Mutations at the interface between an antibody Fv and a bacterial GAF domain-containing protein

The surface covered by the binder spanned helices, strands and loops of a GAF domain-containing protein from a Verrucomicrobiota bacterium, and mixed hydrophobic with charged side chains. All structures and outcomes were computed rather than measured, so every effect on binding is a prediction.

The target sequence was: MQPVRANFLPHPELARRRPLLQDYLAELSRAITPANFLSISGAHVSQILQDMFQHVGADEGSIWLLDNPKTHLIVAYNSGPDAETIVGFKQPLTRGIVSMVAATEQPVVENQVFKNAEHSPNLDRITHKTTYAMMVVPFYILEHLHGVVSCVQLTSITSEDGRPVLVGNEPLGFERSDLDSFRKGIGVISQLIDFRLFKQALGWV

The starting Fv was: VH: EVQLVESGGGLVKPGGSLRLSCAASGYTYSTGSMHWVRQAPGKGLEWIGYINREIELSHYNEKFKTRFTISVDKAKNSAYLQMNSLRAEDTAVYYCTRTGRDTAYFAYWGQGTLVTVSS VL: DIQMTQSPSSLSASVGDRVTITCRASEDIKGFLAWYQQKPGKVPKLLIYDADILQTGVPSRFSGTGSGTDYTLTISSLQPEDVATYFCQQRYSPSPTFGQGTKLEIK

This is the structural model for those sequences.
Amino acid sequence: MQPVRANFLPHPELARRRPLLQDYLAELSRAITPANFLSISGAHVSQILQDMFQHVGADEGSIWLLDNPKTHLIVAYNSGPDAETIVGFKQPLTRGIVSMVAATEQPVVENQVFKNAEHSPNLDRITHKTTYAMMVVPFYILEHLHGVVSCVQLTSITSEDGRPVLVGNEPLGFERSDLDSFRKGIGVISQLIDFRLFKQALGWV
Amino acid sequence: EVQLVESGGGLVKPGGSLRLSCAASGYTYSTGSMHWVRQAPGKGLEWIGYINREIELSHYNEKFKTRFTISVDKAKNSAYLQMNSLRAEDTAVYYCTRTGRDTAYFAYWGQGTLVTVSS
Amino acid sequence: DIQMTQSPSSLSASVGDRVTITCRASEDIKGFLAWYQQKPGKVPKLLIYDADILQTGVPSRFSGTGSGTDYTLTISSLQPEDVATYFCQQRYSPSPTFGQGTKLEIK
């Protein structure tokens, strides 16, 4: 009995089925939603994300997924204490640093988020926190853009106009090497999800 | 491997229009934005704009946004640059280019197509 | 837009010389800078990205340094095949911009 594997099956009868497997993988990928993301990703992905955010010096991070019409980003995961409030938050692709990264597919480090004209303060207002620094990277599943991952350094000290009060204990910000580590860690998460989708398509679970 | 091929360049009179095409091969729609960059003879490089193929959202250098439009045809794996109201200073070699997935910089360049705008 | 100013605009050097080209940004670009080489009659080629990382296949005599607004491309021992125009490019903003170029010739 020979195992069935999608991309490394040289036998002619199995190669003939590759277009069907590719179609099924595409269907599985399109079925990923903010609501089902964590169950599809697996139990350990949340812990890997938390460890990575801590490693790069972030207070917390979020996974933002494109909706089906690709007009909004929706928070599918947040590592912080306000996750129940934040998950499901929906932002138009025309606003915010996270939306800009989705559109450009260019990773960003911003260490003065309050000065960045692209920043949308809507989530900060809901959580009563101020984002001081941010890293954002694009997020892919099976080679397709599915959204972005962000991580932040927060401060609670603000002036009446919502800007951080700079009193000498501000967050340190992110370095380019932190962005490098962040990108690589998110790449591992993408590969783990890809592998789980392959297992599902091949019937191994 | 990624290959990019531009076409559609040629001679056009001032005030005219021209549509350039960029055909991509060895590549999926899932990686990077498609950009247009031009180089006037003997001059430097000038970024025109991009389109994200997955979202179909574009962004332009302010200098060009009223006259130039970037679009994509996902079925043909092609991008287009529509240029209107052409002027003599638009004479240049026009490149399509793409970012590398690992670098986020212009790692892949086509060979370019020459546009000459003269009376 | 972020303006990128290269210096010098042209230079001549002898084979074996150490060559230095500089690029200054109008604001802090946080190390998000690339260097490109364009040989005569050819398309641009990525040499260095993120200020100091050498692209695969690029000879080790090329190096990049810098931070903030000031960046440098160095060729440690100039070779005849290094005759080209060199461009810097920032990608910190959504609207990337290039330096005006530095033309390098052999004496």

Numbering runs sequentially along each chain. Binder residues are marked heavy or light, and unmarked residues belong to the target. Each candidate was made from, and compared with, the incumbent, the best design up to that point.

Modeling suggested that, with light F32V+D52S, the binder lost much of its affinity. Light F32 in CDR-L1 had rested against V109 and L179, and light D52 in CDR-L2 had formed a salt bridge with R176. The candidate could not be placed reliably, and the loss of aromatic bulk could not be separated from the loss of charge.

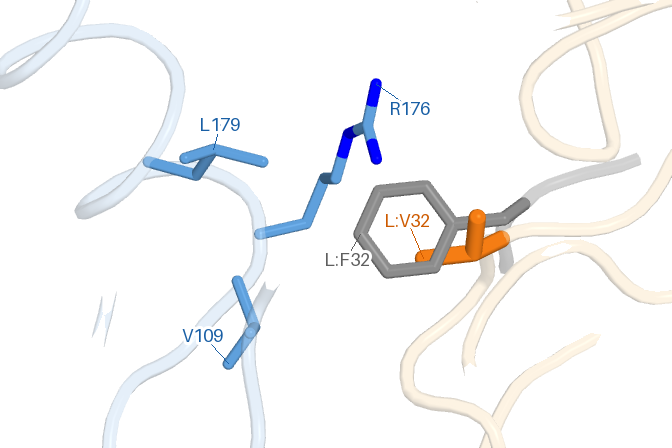
Light F32V is shown with V109, R176 and L179, with the old side chain gray, the new one orange and target residues blue, as in all close-ups. These views use one predicted model apiece and draw its polar contacts as dashes; some don't hold up in repeat predictions, and the text doesn't count them.

Heavy N52Q+A104M amounted to a large predicted downgrade. Heavy N52 in CDR-H2 had hydrogen-bonded to E105 and the backbone of A102 and A103, while heavy A104 in CDR-H3 had only grazed Q106 and P107. Either longer side chain might have crowded the interface, but no dependable structure emerged to show it.

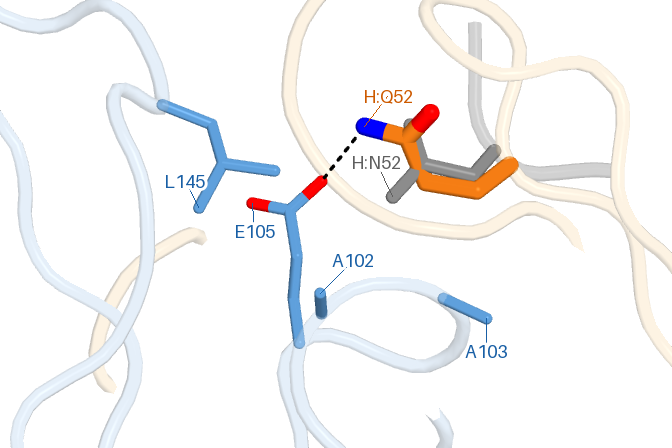
Heavy N52Q is shown with A102, A103, E105 and L145.

The heavy N52F + light D50M candidate was dropped, with far weaker predicted binding. Phenylalanine could not supply the amide's hydrogen bonds. Methionine removed a CDR-L2 charge that lay awkwardly near D180, but light D50 had also lain against R176 and bonded to it through its backbone. The binding mode was uncertain, and neither mutation could be singled out.

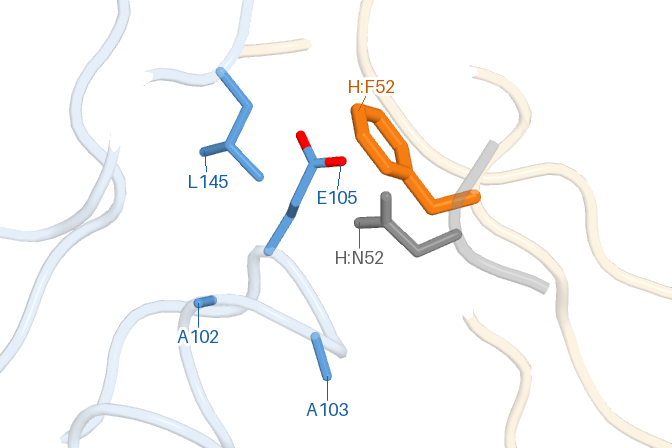
Heavy N52F is overlaid on the incumbent's pose beside A102, A103, E105 and L145.

Against the incumbent, heavy S33R ranked far lower for predicted binding. This CDR-H1 serine had hydrogen-bonded to the backbone of T104. No trustworthy arrangement was found for the arginine, which was probably too large for a position so close to the target's main chain.

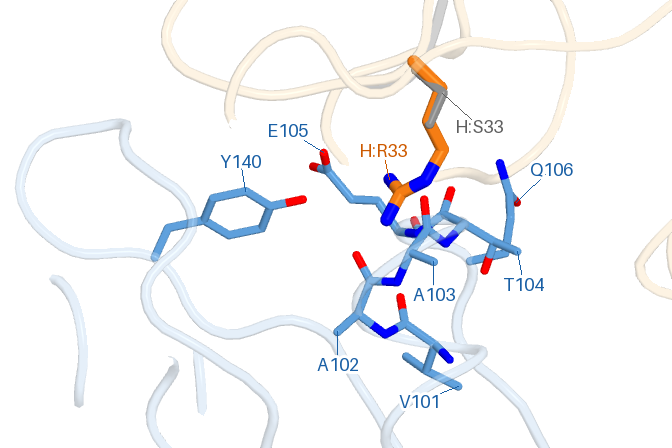
Heavy S33R is overlaid on the incumbent's pose beside target residues V101 to Q106 and Y140.

When heavy S30K was introduced, predicted binding stayed about the same. The CDR-H1 serine had only brushed E143 and H144, and the lysine found no lasting partner, although heavy T31 gained contact with Y140. A nearby acid was apparently not enough to secure a salt bridge. The starting design remained the incumbent.

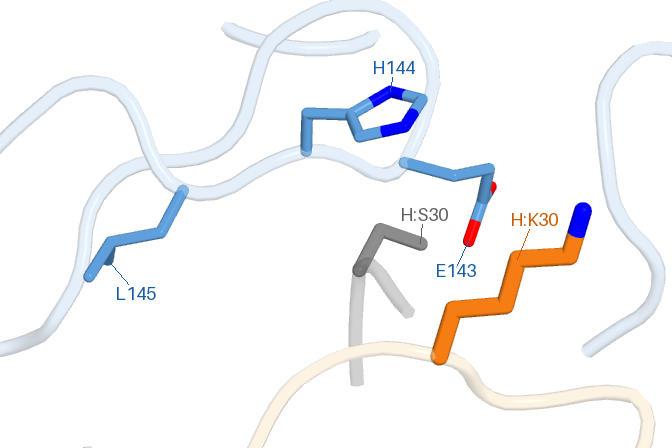
Heavy S30K is shown with E143, H144 and L145.

The models indicated that, with heavy N52T, affinity fell sharply. Threonine lay against A103 and T104 but made none of the asparagine's hydrogen bonds. The binder shifted, with heavy Y50 leaving A103 and heavy A104 meeting Q106. Together with the glutamine and phenylalanine candidates, this suggested that the site needed an amide of just the right reach.

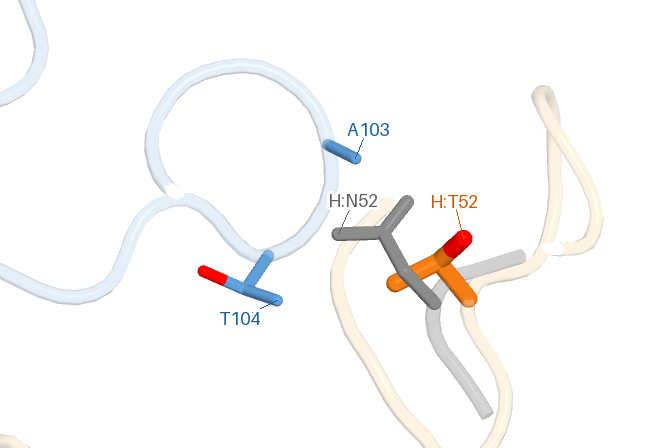
Heavy N52T is shown with A103 and T104, the earlier binder overlaid on the candidate's pose.

Light F32V+R91K represented a severe setback to predicted binding. Light R91 in CDR-L3 had hydrogen-bonded to the backbone of P107, which the shorter lysine might not reach, and valine again removed the ring from V109 and L179. The complex could not be modeled with confidence. Both candidates containing light F32V had fared badly, though neither isolated it.

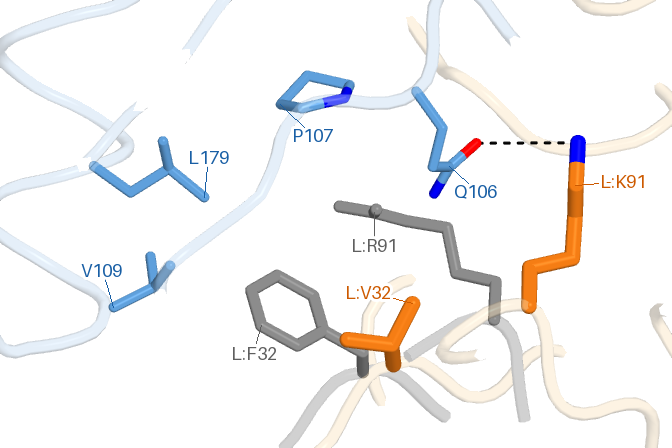
Light R91K+F32V is shown with Q106, P107, V109 and L179.

The light P94F candidate was kept, with stronger predicted binding, and became the incumbent. The CDR-L3 proline had contacted M100 alone, whereas phenylalanine lay against I97, M100, V101 and V108. The ring probably buried a hydrophobic patch that proline had left underused. Heavy L57, heavy H59 and heavy A104 also gained contact with A103, M100 and Q106, respectively.

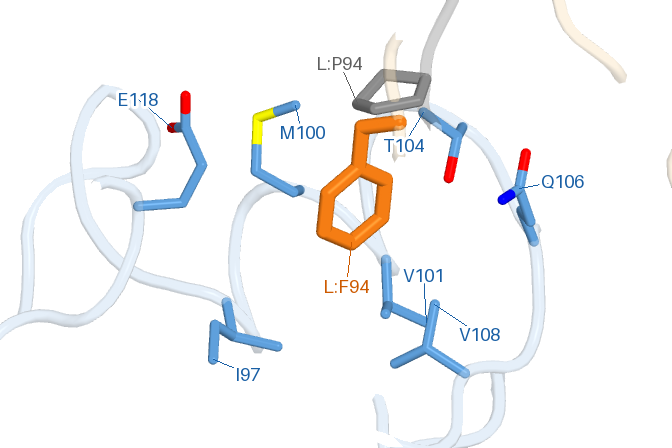
Light P94F is shown with target residues including I97, M100, V101 and V108.

Compared with that incumbent, heavy S33A+D102E ranked higher for predicted binding and was carried forward. Alanine gave up the serine's hydrogen bond, by then to the backbone of A103, and only skimmed A103 and T104. Given the arginine result, small size seemed to matter more here than the hydroxyl. In CDR-H3, heavy E102 kept the aspartate's backbone bond to R183, while heavy R101 gained a salt bridge with E105 and a bond to the backbone of E143. The credit could not be divided between the mutations.

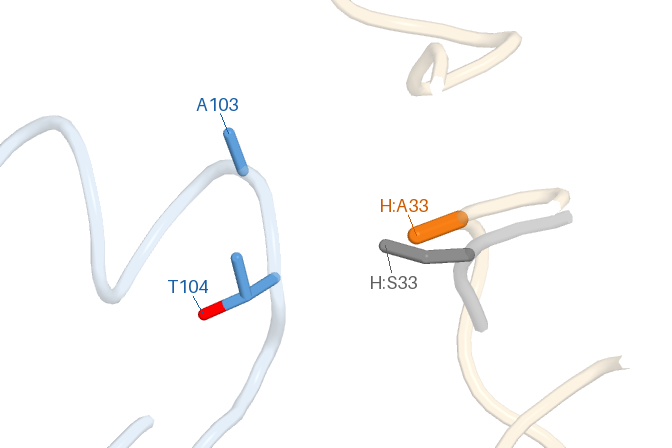
Heavy S33A is shown with A103 and T104.

Once heavy I55L + light K30L was introduced, predicted binding improved, and the pair joined the incumbent. The CDR-H2 leucine retained the isoleucine's contacts with L93 and A102 and also reached L66 and K70. In CDR-L1, light L30 exchanged the lysine's salt bridge with E175 for contact with V109. Wider nonpolar burial plausibly outweighed the lost ion pair, though neither mutation was tested alone.

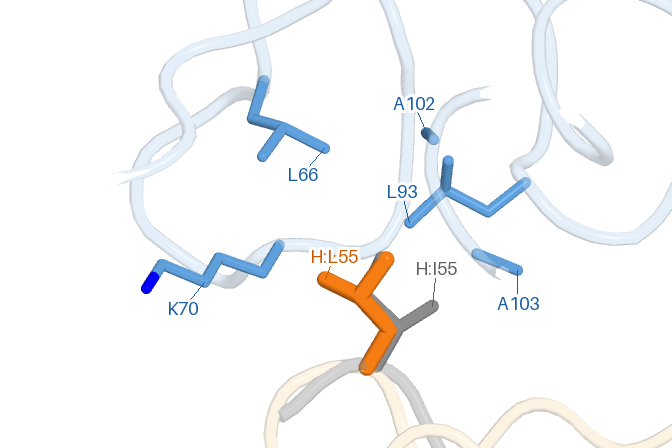
Heavy I55L is shown with L66, K70, L93, A102 and A103.

Modeling suggested that, with heavy H59M + light G31Q, the binder retained its affinity. Methionine in CDR-H2 lay against M100 as histidine had, and glutamine in CDR-L1 replaced the glycine's backbone bond to R176 with packing against it. These seemed to be even trades, and neither was adopted.

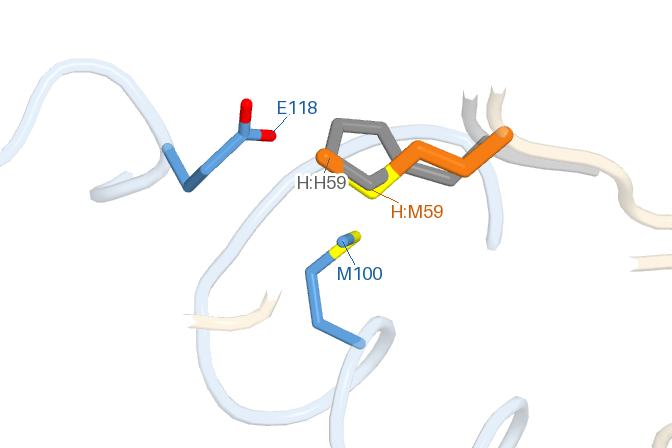
Heavy H59M is shown with M100 and E118.

Light Y92L was a neutral mutation in the predictions and was not retained. The CDR-L3 tyrosine had made only glancing contact with V109, E110 and N111, and leucine was similarly marginal beside Q106 and V109. The position appeared to bear little of the interface.

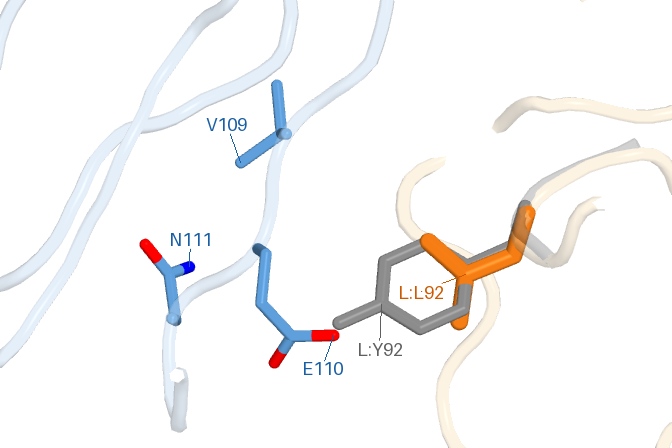
Light Y92L is shown with V109, E110 and N111.

The heavy E54S + light L30F candidate was discarded, its predicted binding far weaker. Serine in CDR-H2 could not maintain the glutamate's salt bridge with K70, and phenylalanine left V109 for faint contact with N111 and R176. Heavy T31 and heavy R101 also lost their hold on E105, so the disturbance extended beyond the mutated sites.

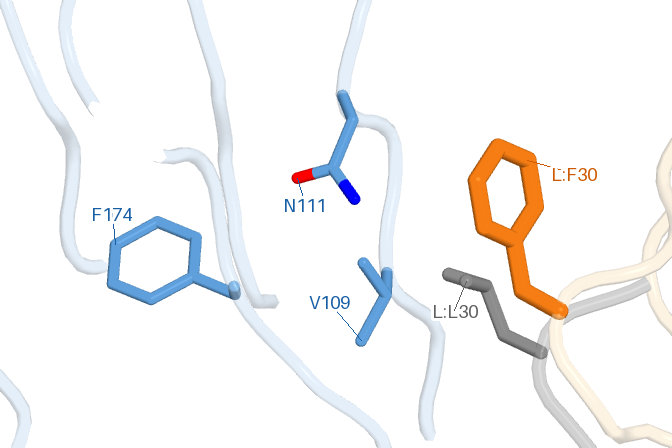
Light L30F is shown with V109, N111 and F174.

Measured against the incumbent in the models, heavy G32N+R101K ranked about equally for binding. The CDR-H1 asparagine kept the glycine's backbone bond to E105 and added side-chain bonding and packing there. Lysine still lay against Y140 and bonded to the backbone of E143, but lacked the arginine's salt bridge with E105 and hydrogen bonds to Y140 and R183. The pair was not adopted.

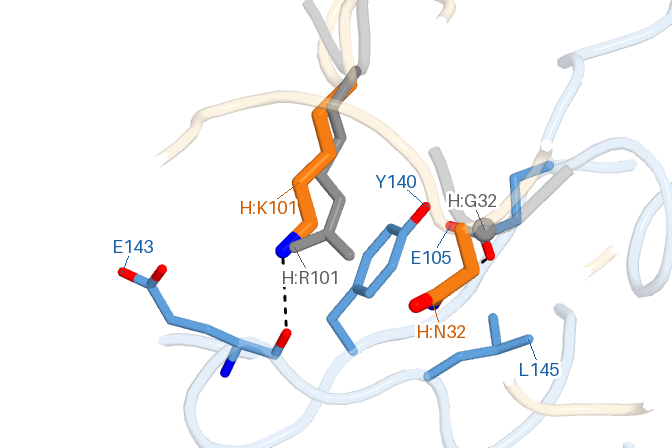
Heavy R101K+G32N is shown with E105, Y140, E143 and L145.

When heavy G32N was introduced alone, predicted binding again changed little, and the incumbent stood. Asparagine engaged E105 as before and heavy N52 regained bonds to E105 and A102, but heavy R101 lost its links to E105 and R183 and its hydrogen bond to Y140. The new amide may simply have displaced arginine as a partner for E105, which would explain why lysine had been tolerated alongside it.

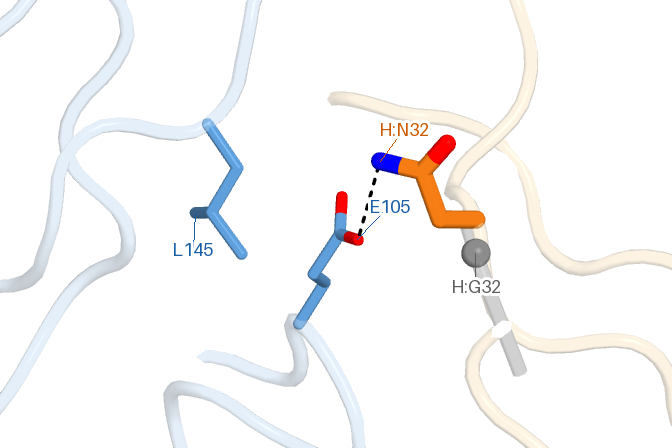
Heavy G32N is shown with E105 and L145.

The models indicated that, with light L30F alone, the binder lost affinity, so leucine stayed. The ring settled against polar N111 instead of V109, probably a poorer match, and heavy T31 and heavy R101 again lost contacts. The decline was smaller than with heavy E54S included, implying that the salt bridge to K70 also contributed.

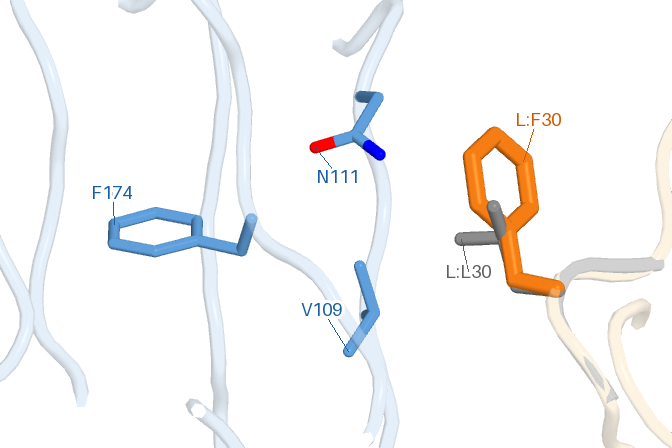
Light L30F is shown with V109, N111 and F174.

Light S93N counted as neutral for predicted binding and was left out. This CDR-L3 residue bonded to Q106 through its backbone both before and after, which probably made the side chain unimportant.

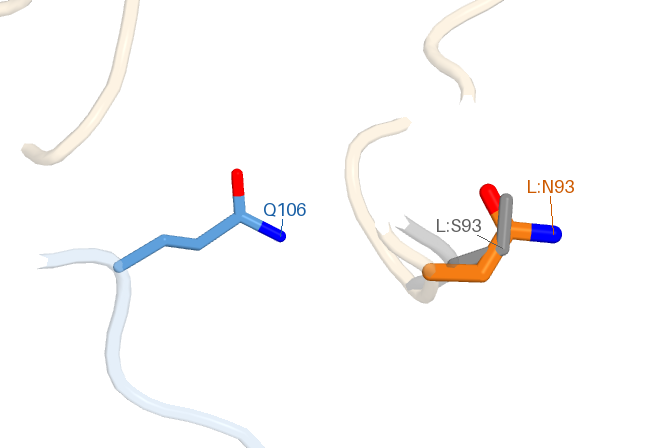
Light S93N is shown with Q106.

The best design overall combined heavy S33A+I55L+D102E with light K30L+P94F. It ranked far above the starting Fv for predicted binding, and its interface was modeled with confidence.

Its sequence was: VH: EVQLVESGGGLVKPGGSLRLSCAASGYTYSTGAMHWVRQAPGKGLEWIGYINRELELSHYNEKFKTRFTISVDKAKNSAYLQMNSLRAEDTAVYYCTRTGRETAYFAYWGQGTLVTVSS VL: DIQMTQSPSSLSASVGDRVTITCRASEDILGFLAWYQQKPGKVPKLLIYDADILQTGVPSRFSGTGSGTDYTLTISSLQPEDVATYFCQQRYSFSPTFGQGTKLEIK

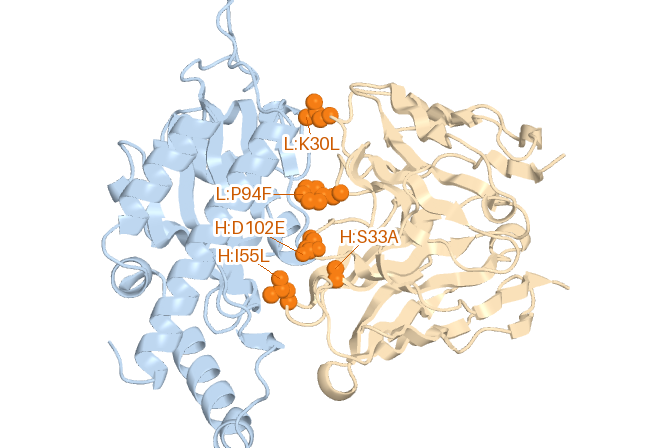
The final complex is shown with the target pale blue, the binder pale orange and side chains that differ from the start as orange spheres.

Taken together, the predictions favored well-fitted hydrophobic side chains on the target's nonpolar patches. The clearest case was an aromatic ring at light 94 against I97, M100, V101 and V108. Leucine at heavy 55, beside L66, L93 and A102, and at light 30, against V109, was favored as a pair. Among polar residues, the models favored asparagine at heavy 52 against the backbone around A103, an acid at heavy 54 opposite K70, and a small residue at heavy 33. Heavy R101 contacted E105, Y140 and E143, although lysine sufficed alongside heavy N32. Light F32, light D50, light D52 and light R91 seemed worth preserving, on the weaker evidence of paired mutations. The predictions disfavored bulk at heavy 33, an aromatic ring at light 30 and every replacement tried at heavy 52, and offered little reward for the changes made at heavy 30, heavy 32, light 92 and light 93.